# Reading a minibinder interface on a TfoX N-terminal domain protein

The target is a bacterial protein containing a TfoX N-terminal domain, and the binder is a 79-residue helical miniprotein.

Target sequence: MAYDEALANRVRAALGDTRPVQEKRMFGGLVFMVRGKMCVSVGKERIMCRIDPAIHDAALECKGCRTVIMGGRSYCGYVYIDAEVVRGKRRLDYWVRLALDYNGR

Starting binder: MSEELEELFEEFEKEGEEFLKEHLSSEEYQDYKIVAFSFFEEGYEDGIPKEKIAEFIRKYYGEDGEKYVKMFEEMIANQ

Backbone model:
């Protein structure tokens, strides 16, 4: 399995001059760490964004956004976004901004 | 073991579970695990046999290995 490099390049551009940013590879995926914390991760056909738990339900109203569920547990503040939903710069910037806003708190 | 699978194991081995526990807060460690398991799930969906992923998890989580294998298998079963 290999992450979508073109999508990763777009996420990197959307993060801009935010500092410090580290990129970590994990089991064929890529994670953007901002200020030492997970901010956005890139897989094959989706990104994962760490967002403010208080806006989680509102975020789910967007098409292609879904809660991260693991071991039957839902993780508030963690969302998957389908790559097809963020093909445009504007929509990708929206999700990256939400993640950066949470990261900054 | 395939070349692709060996590369995935090598990448994960560099970070090491014990290194991460030593250098991360509890919240950062949770984030790391959630992200790692999301990639385990994608590997399974791409055709990596679940037994190979479980073997990887056991190797890197030590005494917690069986706990995390159980979590992974439940995650796959609920798809």
């Amino acid at each position: 399995m290999a992450y979508d490099e073109a999508l990763a390049n777009r996420v990197r551009a959307a993060l801009g001059d935010t500092r410090p940013v580290q990129e970590k590879r994990m089991f064929g995926g890529l994670v953007f760490m901002v200020r030492g914390k997970m901010c956005v991760s890139v897989g094959k056909e989706r990104i994962m964004c760490r967002i403010d738990p208080a806006i989680h339900d509102a975020a789910l109203e967007c098409k292609g956004c879904r809660t991260v569920i693991m071991g039957g547990r839902s993780y508030c503040g963690y969302v998957y976004i389908d790559a097809e939903v963020v093909r445009g710069k504007r929509r990708l910037d929206y999700w990256v901004r939400l993640a950066l806003d949470y990261n900054g708190r | 073991m395939s070349e692709e699978l060996e590369e995935l194991f090598e990448e994960f081995e560099k970070e090491g579970e014990e290194f991460l526990k030593e250098h991360l807060s509890s919240e950062e460690y949770q984030d790391y695990k959630i992200v790692a398991f999301s990639f385990f799930e994608e590997g399974y969906e791409d055709g990596i046999p679940k037994e190979k992923i479980a073997e990887f998890i056991r190797k890197y989580y030590g005494e917690d290995g069986e706990k995390y294998v159980k979590m992974f298998e439940e995650m796959i079963a609920n798809q």

The site is a face of strands and loops. It includes the target's M26–V31 stretch, a hydrophobic patch made of M48, M70, Y75 and Y78, and the basic residues K44, R46 and R50. The binder lays its second helix across this face.

All structures and binding effects here come from computation, so none is an experimental finding. Each variant is built on and compared with the current lead, the best design so far. Mutations are always in the binder, and target residues are marked as such.

## 1. E27→K/I48→N

The binding prediction for E27→K/I48→N is a large loss. Neither E27 in helix 2 nor I48 in the following loop holds a steady target contact beforehand, and the variant has no reliable docked model, so contacts don't explain the result.

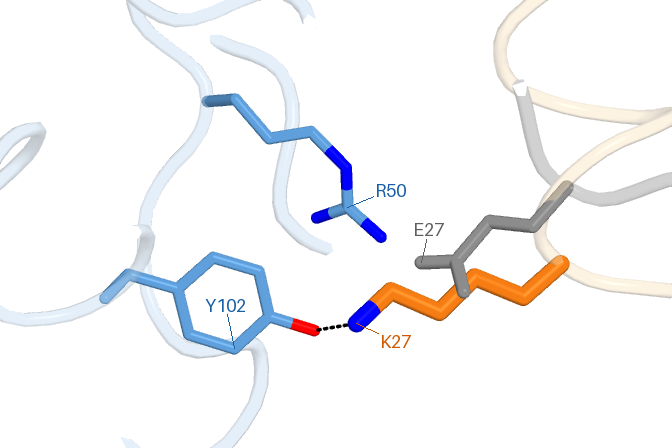
E27→K near target R50 and Y102, with the old side chain gray, the new one orange and target residues blue. In every panel, a dashed line is a polar contact in that particular model; only those that persist from model to model count as bonds in the text.

## 2. F12→H/V35→K/F37→Y

If you make F12→H/V35→K/F37→Y, predicted binding drops sharply. Beforehand, F12 grazes target F27, V35 rests against target M26 and M38, and F37 meets target M70. The variant cannot be placed with confidence. Burying lysine among methionines is a plausible cost, but all three positions become more polar together.

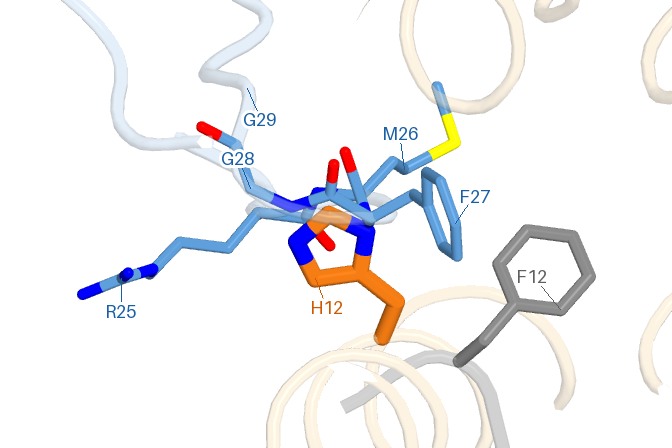
F12→H laid onto the earlier design's pose, beside target R25 through G29.

## 3. Y32→F/F40→W

The Y32→F/F40→W variant's affinity is estimated to be far below the current lead's. Y32, which brushes target M26, loses its hydroxyl, while F40, against target F27, gains a larger ring. No dependable pose emerges. Crowding at 40 is possible, though neither mutation is isolated.

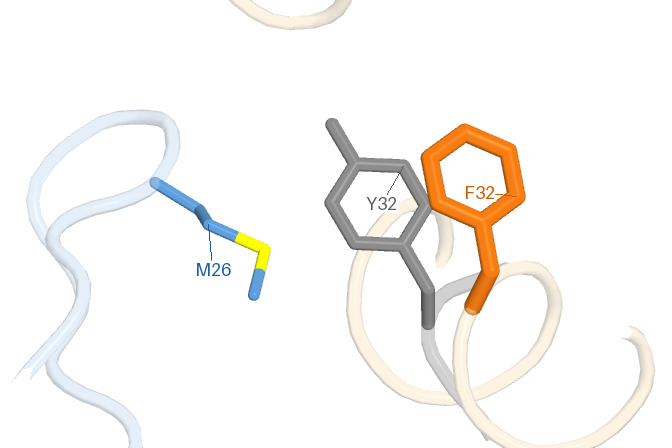
Y32→F beside target M26.

## 4. E42→G/I48→V

For E42→G/I48→V, the computed verdict is a heavy loss. E42 normally touches target M1 and forms a salt bridge with target R46, whereas I48 has no steady partner. The variant's docking is uncertain. Glycine removes the charge and tends to weaken a helix, making it the likelier culprit.

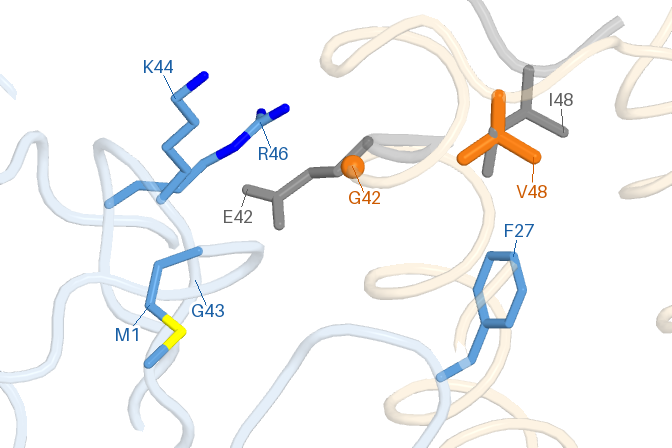
E42→G and I48→V with target M1, F27, K44 and R46.

## 5. F40→L

Make F40→L and modelled binding goes up, giving a new lead. Leucine keeps the contact that phenylalanine had with target F27. Elsewhere, binder F39 reaches target S41 and binder M71 meets target M70, although binder K67 now sits near the like-charged target R73. A smaller hydrophobic side chain may let the helix settle better against the target's ring.

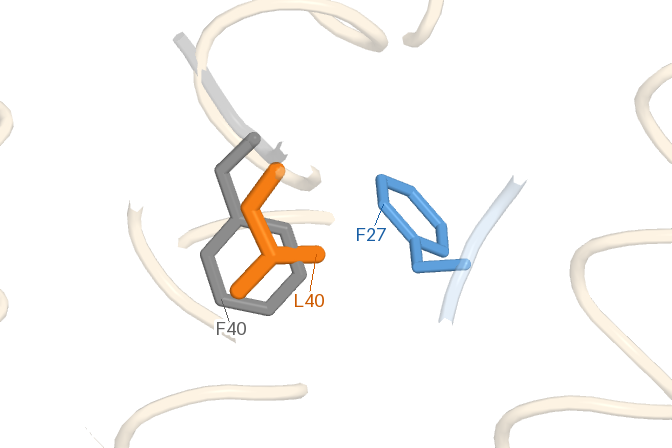
F40→L beside target F27.

## 6. E15→N/E27→T

The estimated affinity of E15→N/E27→T is below the current lead's. In helix 1, N15 lies against target R25, which E15 only grazed. T27 gives up the glutamate's faint contacts with target K37, R50 and Y102, and binder F39 loses target S41. Removing two acids near basic target residues probably weakens the attraction.

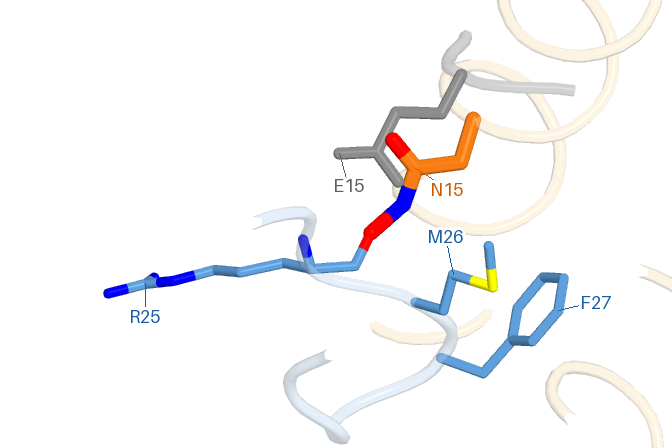
E15→N with target R25, M26 and F27.

## 7. F39→W

The prediction for F39→W is a large loss. F39, in helix 2, nestles among target M26, F27, G29, V31, S41 and V42. With tryptophan there, no convincing complex is found. Since this is the only mutation, a reasonable inference is that the pocket fits a phenyl ring but not the bulkier indole.

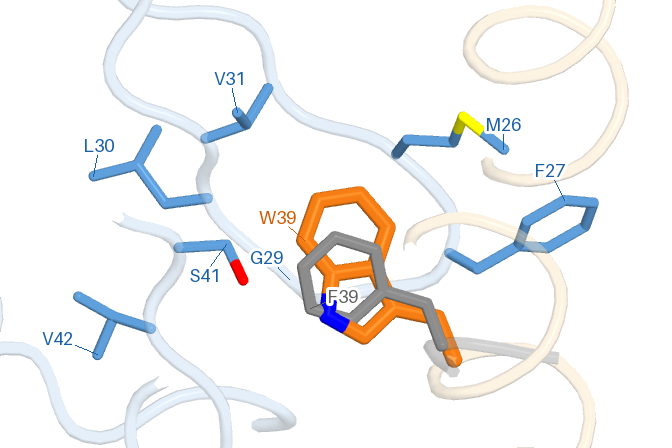
F39→W among target M26, F27, G29, V31, S41 and V42.

## 8. F9→V/F39→N

With F9→V/F39→N, predicted binding goes down. Position 9 has no steady target contact either way. N39 still touches target F27 and hydrogen bonds to target R46 and the target M26 backbone, but it loses target G29, V31, S41 and V42. Binder S38 also loses its bond to target R46. The new polar contacts apparently don't repay the lost hydrophobic filling.

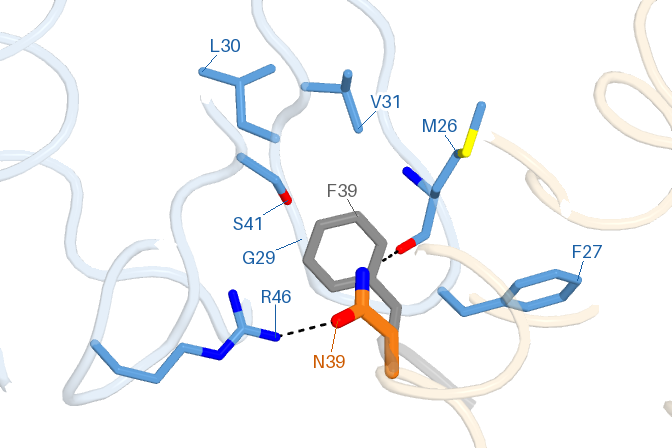
F39→N with target M26, F27, V31 and R46.

## 9. F12→L/F39→N/G43→M

The F12→L/F39→N/G43→M variant is estimated to bind far more weakly than the current lead. N39 makes the same trade as before. L12 stays against target F27, and M43 reaches that ring where glycine had no steady contact. That addition fails to rescue the design, and the contacts don't show why it fares worse than variant 8.

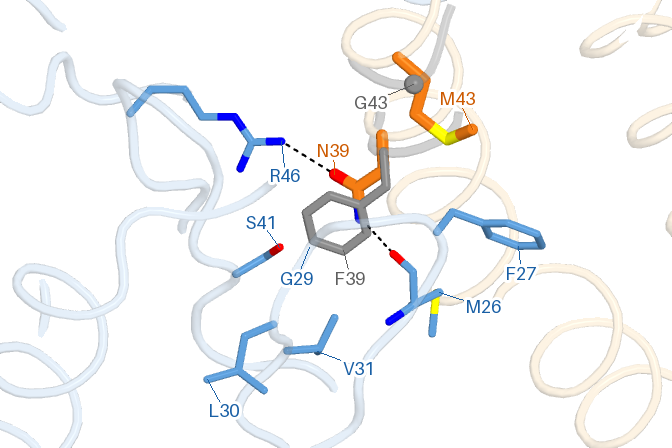
F39→N and G43→M with target M26, F27, V31 and R46.

## 10. F12→M/D31→N/L40→R

The computed result for F12→M/D31→N/L40→R is a major loss. In the lead, F12 and L40 touch target F27, while D31 forms a salt bridge with target R50 and a hydrogen bond with target Y78. The variant has no trustworthy pose. Neutralizing D31 and putting a charge beside the target's ring could each hurt.

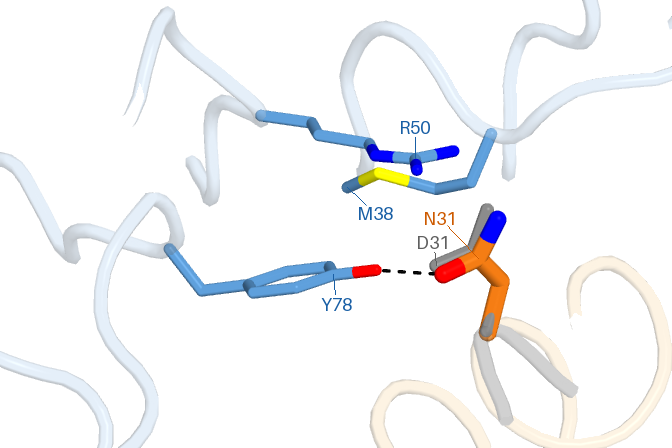
D31→N with target M38, R50 and Y78.

## 11. F9→W/G43→I/M75→Q

If you make F9→W/G43→I/M75→Q, predicted binding rises, and all three are carried forward. None of the old residues held a steady target contact. Now W9 reaches target F27, and I43 touches target M1 and F27. In helix 4, Q75 lies against target M70 and hydrogen bonds to the backbone of target I69 and G71.

Binder F39 trades target F27 and S41 for target M1 and R46. The gain plausibly comes from widening the interface on both sides of helix 2, but this variant can't divide the credit.

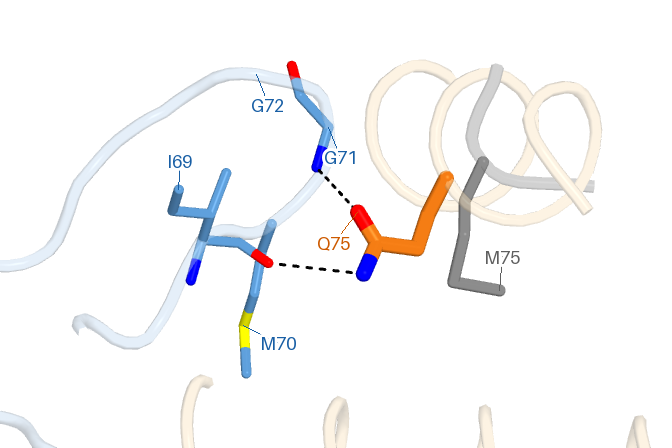
M75→Q beside target I69, M70, G71 and G72.

## 12. F12→L/Q75→M

Affinity for F12→L/Q75→M is estimated to be far lower than the current lead's. L12 keeps target F27 but loses target G28, and binder W9 also comes off target F27. M75 loses the glutamine's backbone bonds and holds no steady contact. Both flanks of the interface seem to loosen.

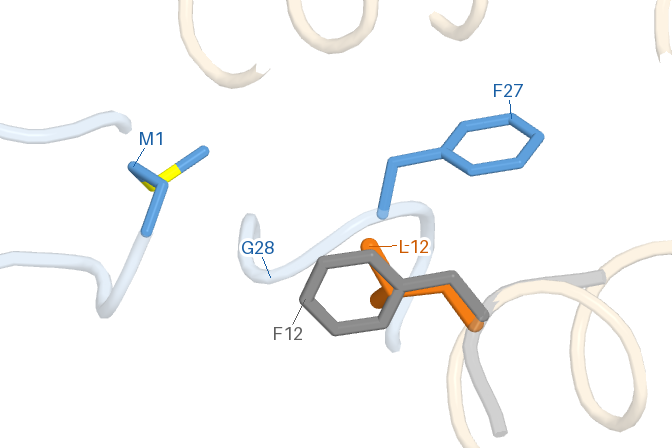
F12→L with target M1, F27 and G28.

## 13. Q75→M

The binding prediction for Q75→M alone is a loss. Methionine still touches target M70 but has no amide to bond with the backbone of target I69 and G71, which suggests those bonds matter. Binder W9 again loses target F27. The drop is smaller than in variant 12, implying that F12→L adds its own cost there.

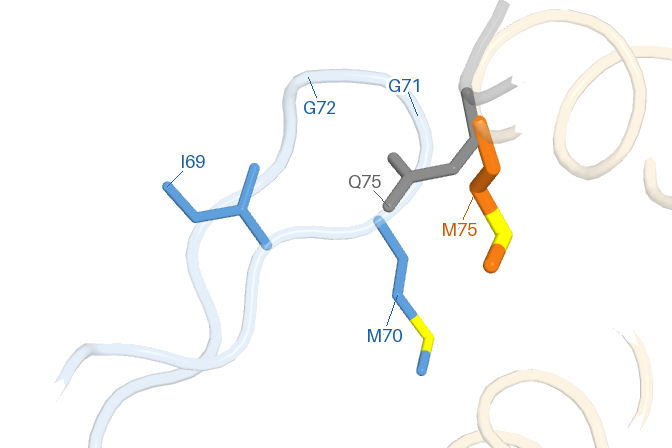
Q75→M beside target I69, M70, G71 and G72.

## 14. D31→L

Make D31→L and modelled binding falls. Leucine stays against target R50 and Y78 but forms neither the aspartate's salt bridge nor its hydrogen bond. Binder E28 picks up a bridge to target R50, while binder I34 loses target M48 and Y78. This spot seems to need polar pairing more than hydrophobic bulk.

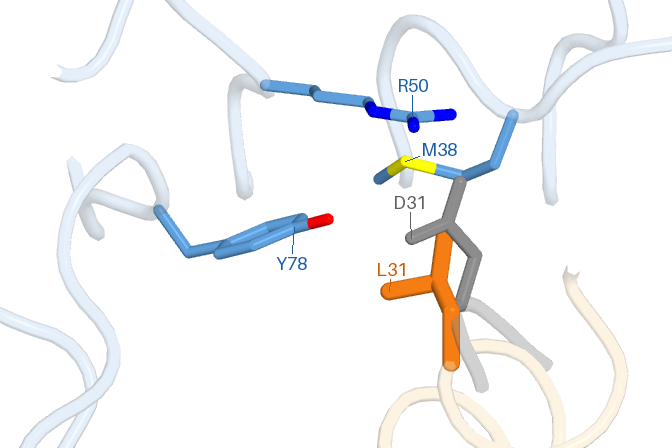
D31→L with target M38, R50 and Y78.

## 15. F12→K/L40→E/E42→I

The F12→K/L40→E/E42→I variant's estimated affinity is far below the current lead's, with no secure docking. Two hydrophobic neighbors of target F27 become charged. Meanwhile, isoleucine cannot reproduce E42's salt bridge to target R46 or its bond to the target K44 backbone. Any of these mismatches could contribute.

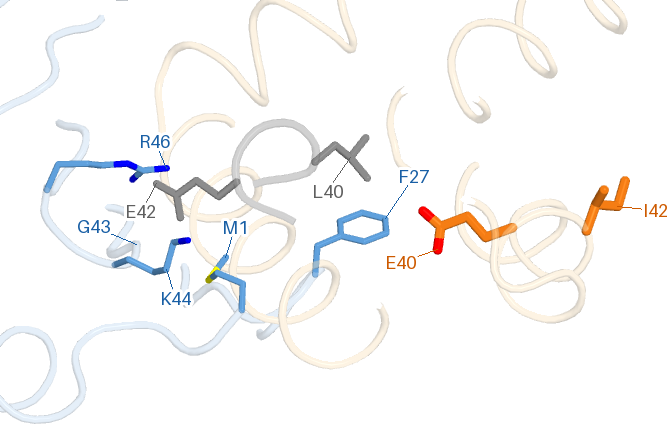
E42→I and L40→E laid onto the earlier design's pose, with target M1, F27, K44 and R46.

## 16. F19→Y/K67→E

The prediction for F19→Y/K67→E is a gain, and the pair joins the lead. In helix 1, Y19 keeps the phenylalanine's contacts with target K24 and M33 but loses target M26. In helix 4, K67 sat near the positive target R73, and E67 forms a salt bridge with it. Turning repulsion into attraction is the more obvious explanation, though the mutations aren't tested separately.

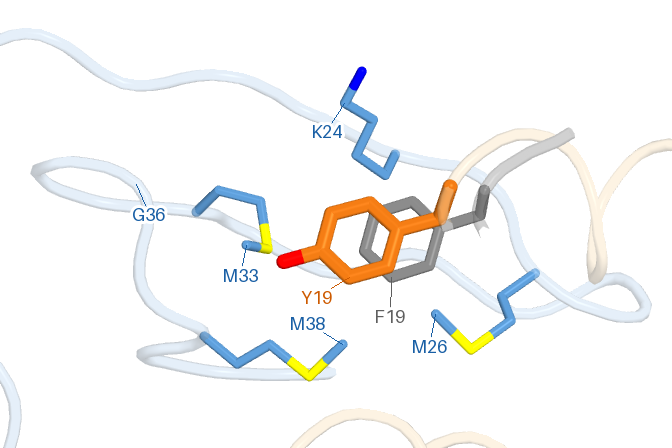
F19→Y with target K24, M26 and M33.

## 17. E27→R

With E27→R, predicted binding falls steeply. By this stage, binder E27 forms a salt bridge with target R50. Arginine loses that bridge and brings its positive charge close to target K37, so lost attraction and added repulsion probably act together.

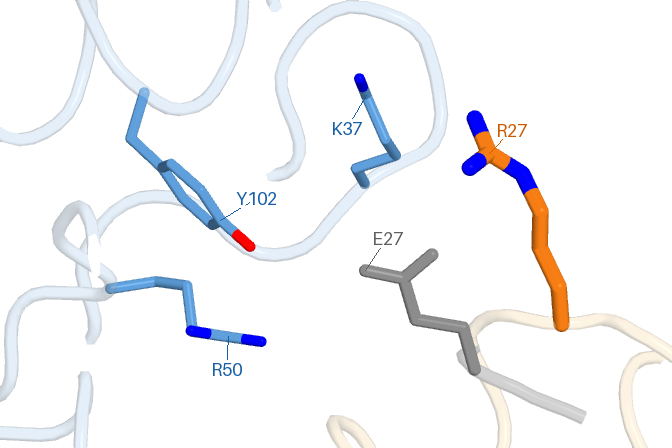
E27→R with target K37, R50 and Y102.

## 18. E27→K/D31→G

The E27→K/D31→G variant is estimated to bind more weakly than the current lead. Both salt bridges to target R50 disappear: K27 has no steady partner, and G31 only skims target Y78. Binder E28 steps in, touching target K37 and bridging to target R50. That, and K27 staying clear of target K37, may explain why the loss is milder than with E27→R.

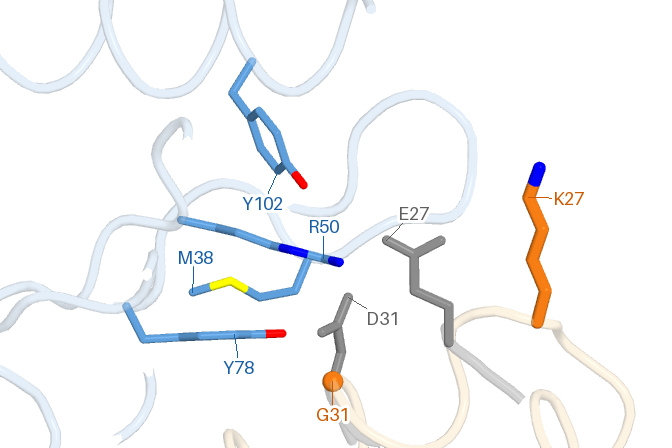
D31→G and E27→K with target M38, R50, Y78 and Y102.

## What this target wants from a binder

The best design overall is variant 16, carrying F9→W/F19→Y/F40→L/G43→I/K67→E/M75→Q. It is predicted to bind far better than the starting design, with a confidently modelled interface.

Final binder: MSEELEELWEEFEKEGEEYLKEHLSSEEYQDYKIVAFSFLEEIYEDGIPKEKIAEFIRKYYGEDGEEYVKMFEEQIANQ

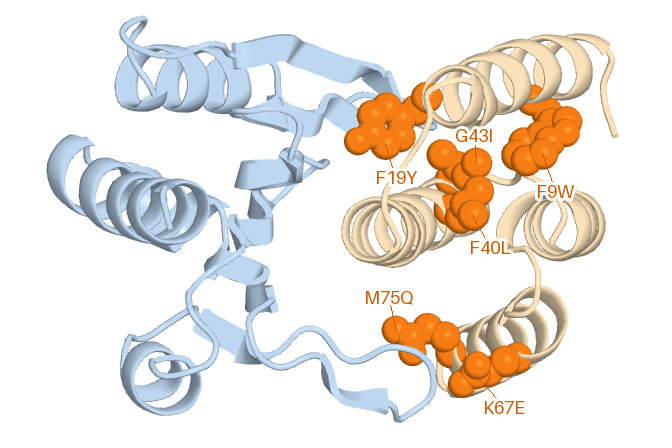
The final complex, with the target pale blue, the binder pale orange and side chains that differ from the start as orange spheres.

The predictions favor a hydrophobic center of well-matched size. Binder F39 fills the pocket by target M26, V31 and V42, while W9, F12, L40 and I43 surround target F27, with leucine preferred over phenylalanine at 40. Binder V35 meets target M38, and I34 and F37 cover the patch around target M70, although these three are never tested individually.

Around that center, the models favor acids facing the target's basic residues: binder E27 and D31 at target R50, E42 at target R46, and E67 at target R73. Single mutations support this most directly at 27 and 31. At binder position 75, they favor a glutamine that can bond to the backbone of the target's I69–G71 loop.

The changes to avoid, by these predictions, are tryptophan or asparagine at 39, arginine at 27, and loss of the polar groups at 31 or 75. Charges at 12, 35 or 40 and removal of the acid at 42 also look unfavorable, though that evidence comes only from combined mutations.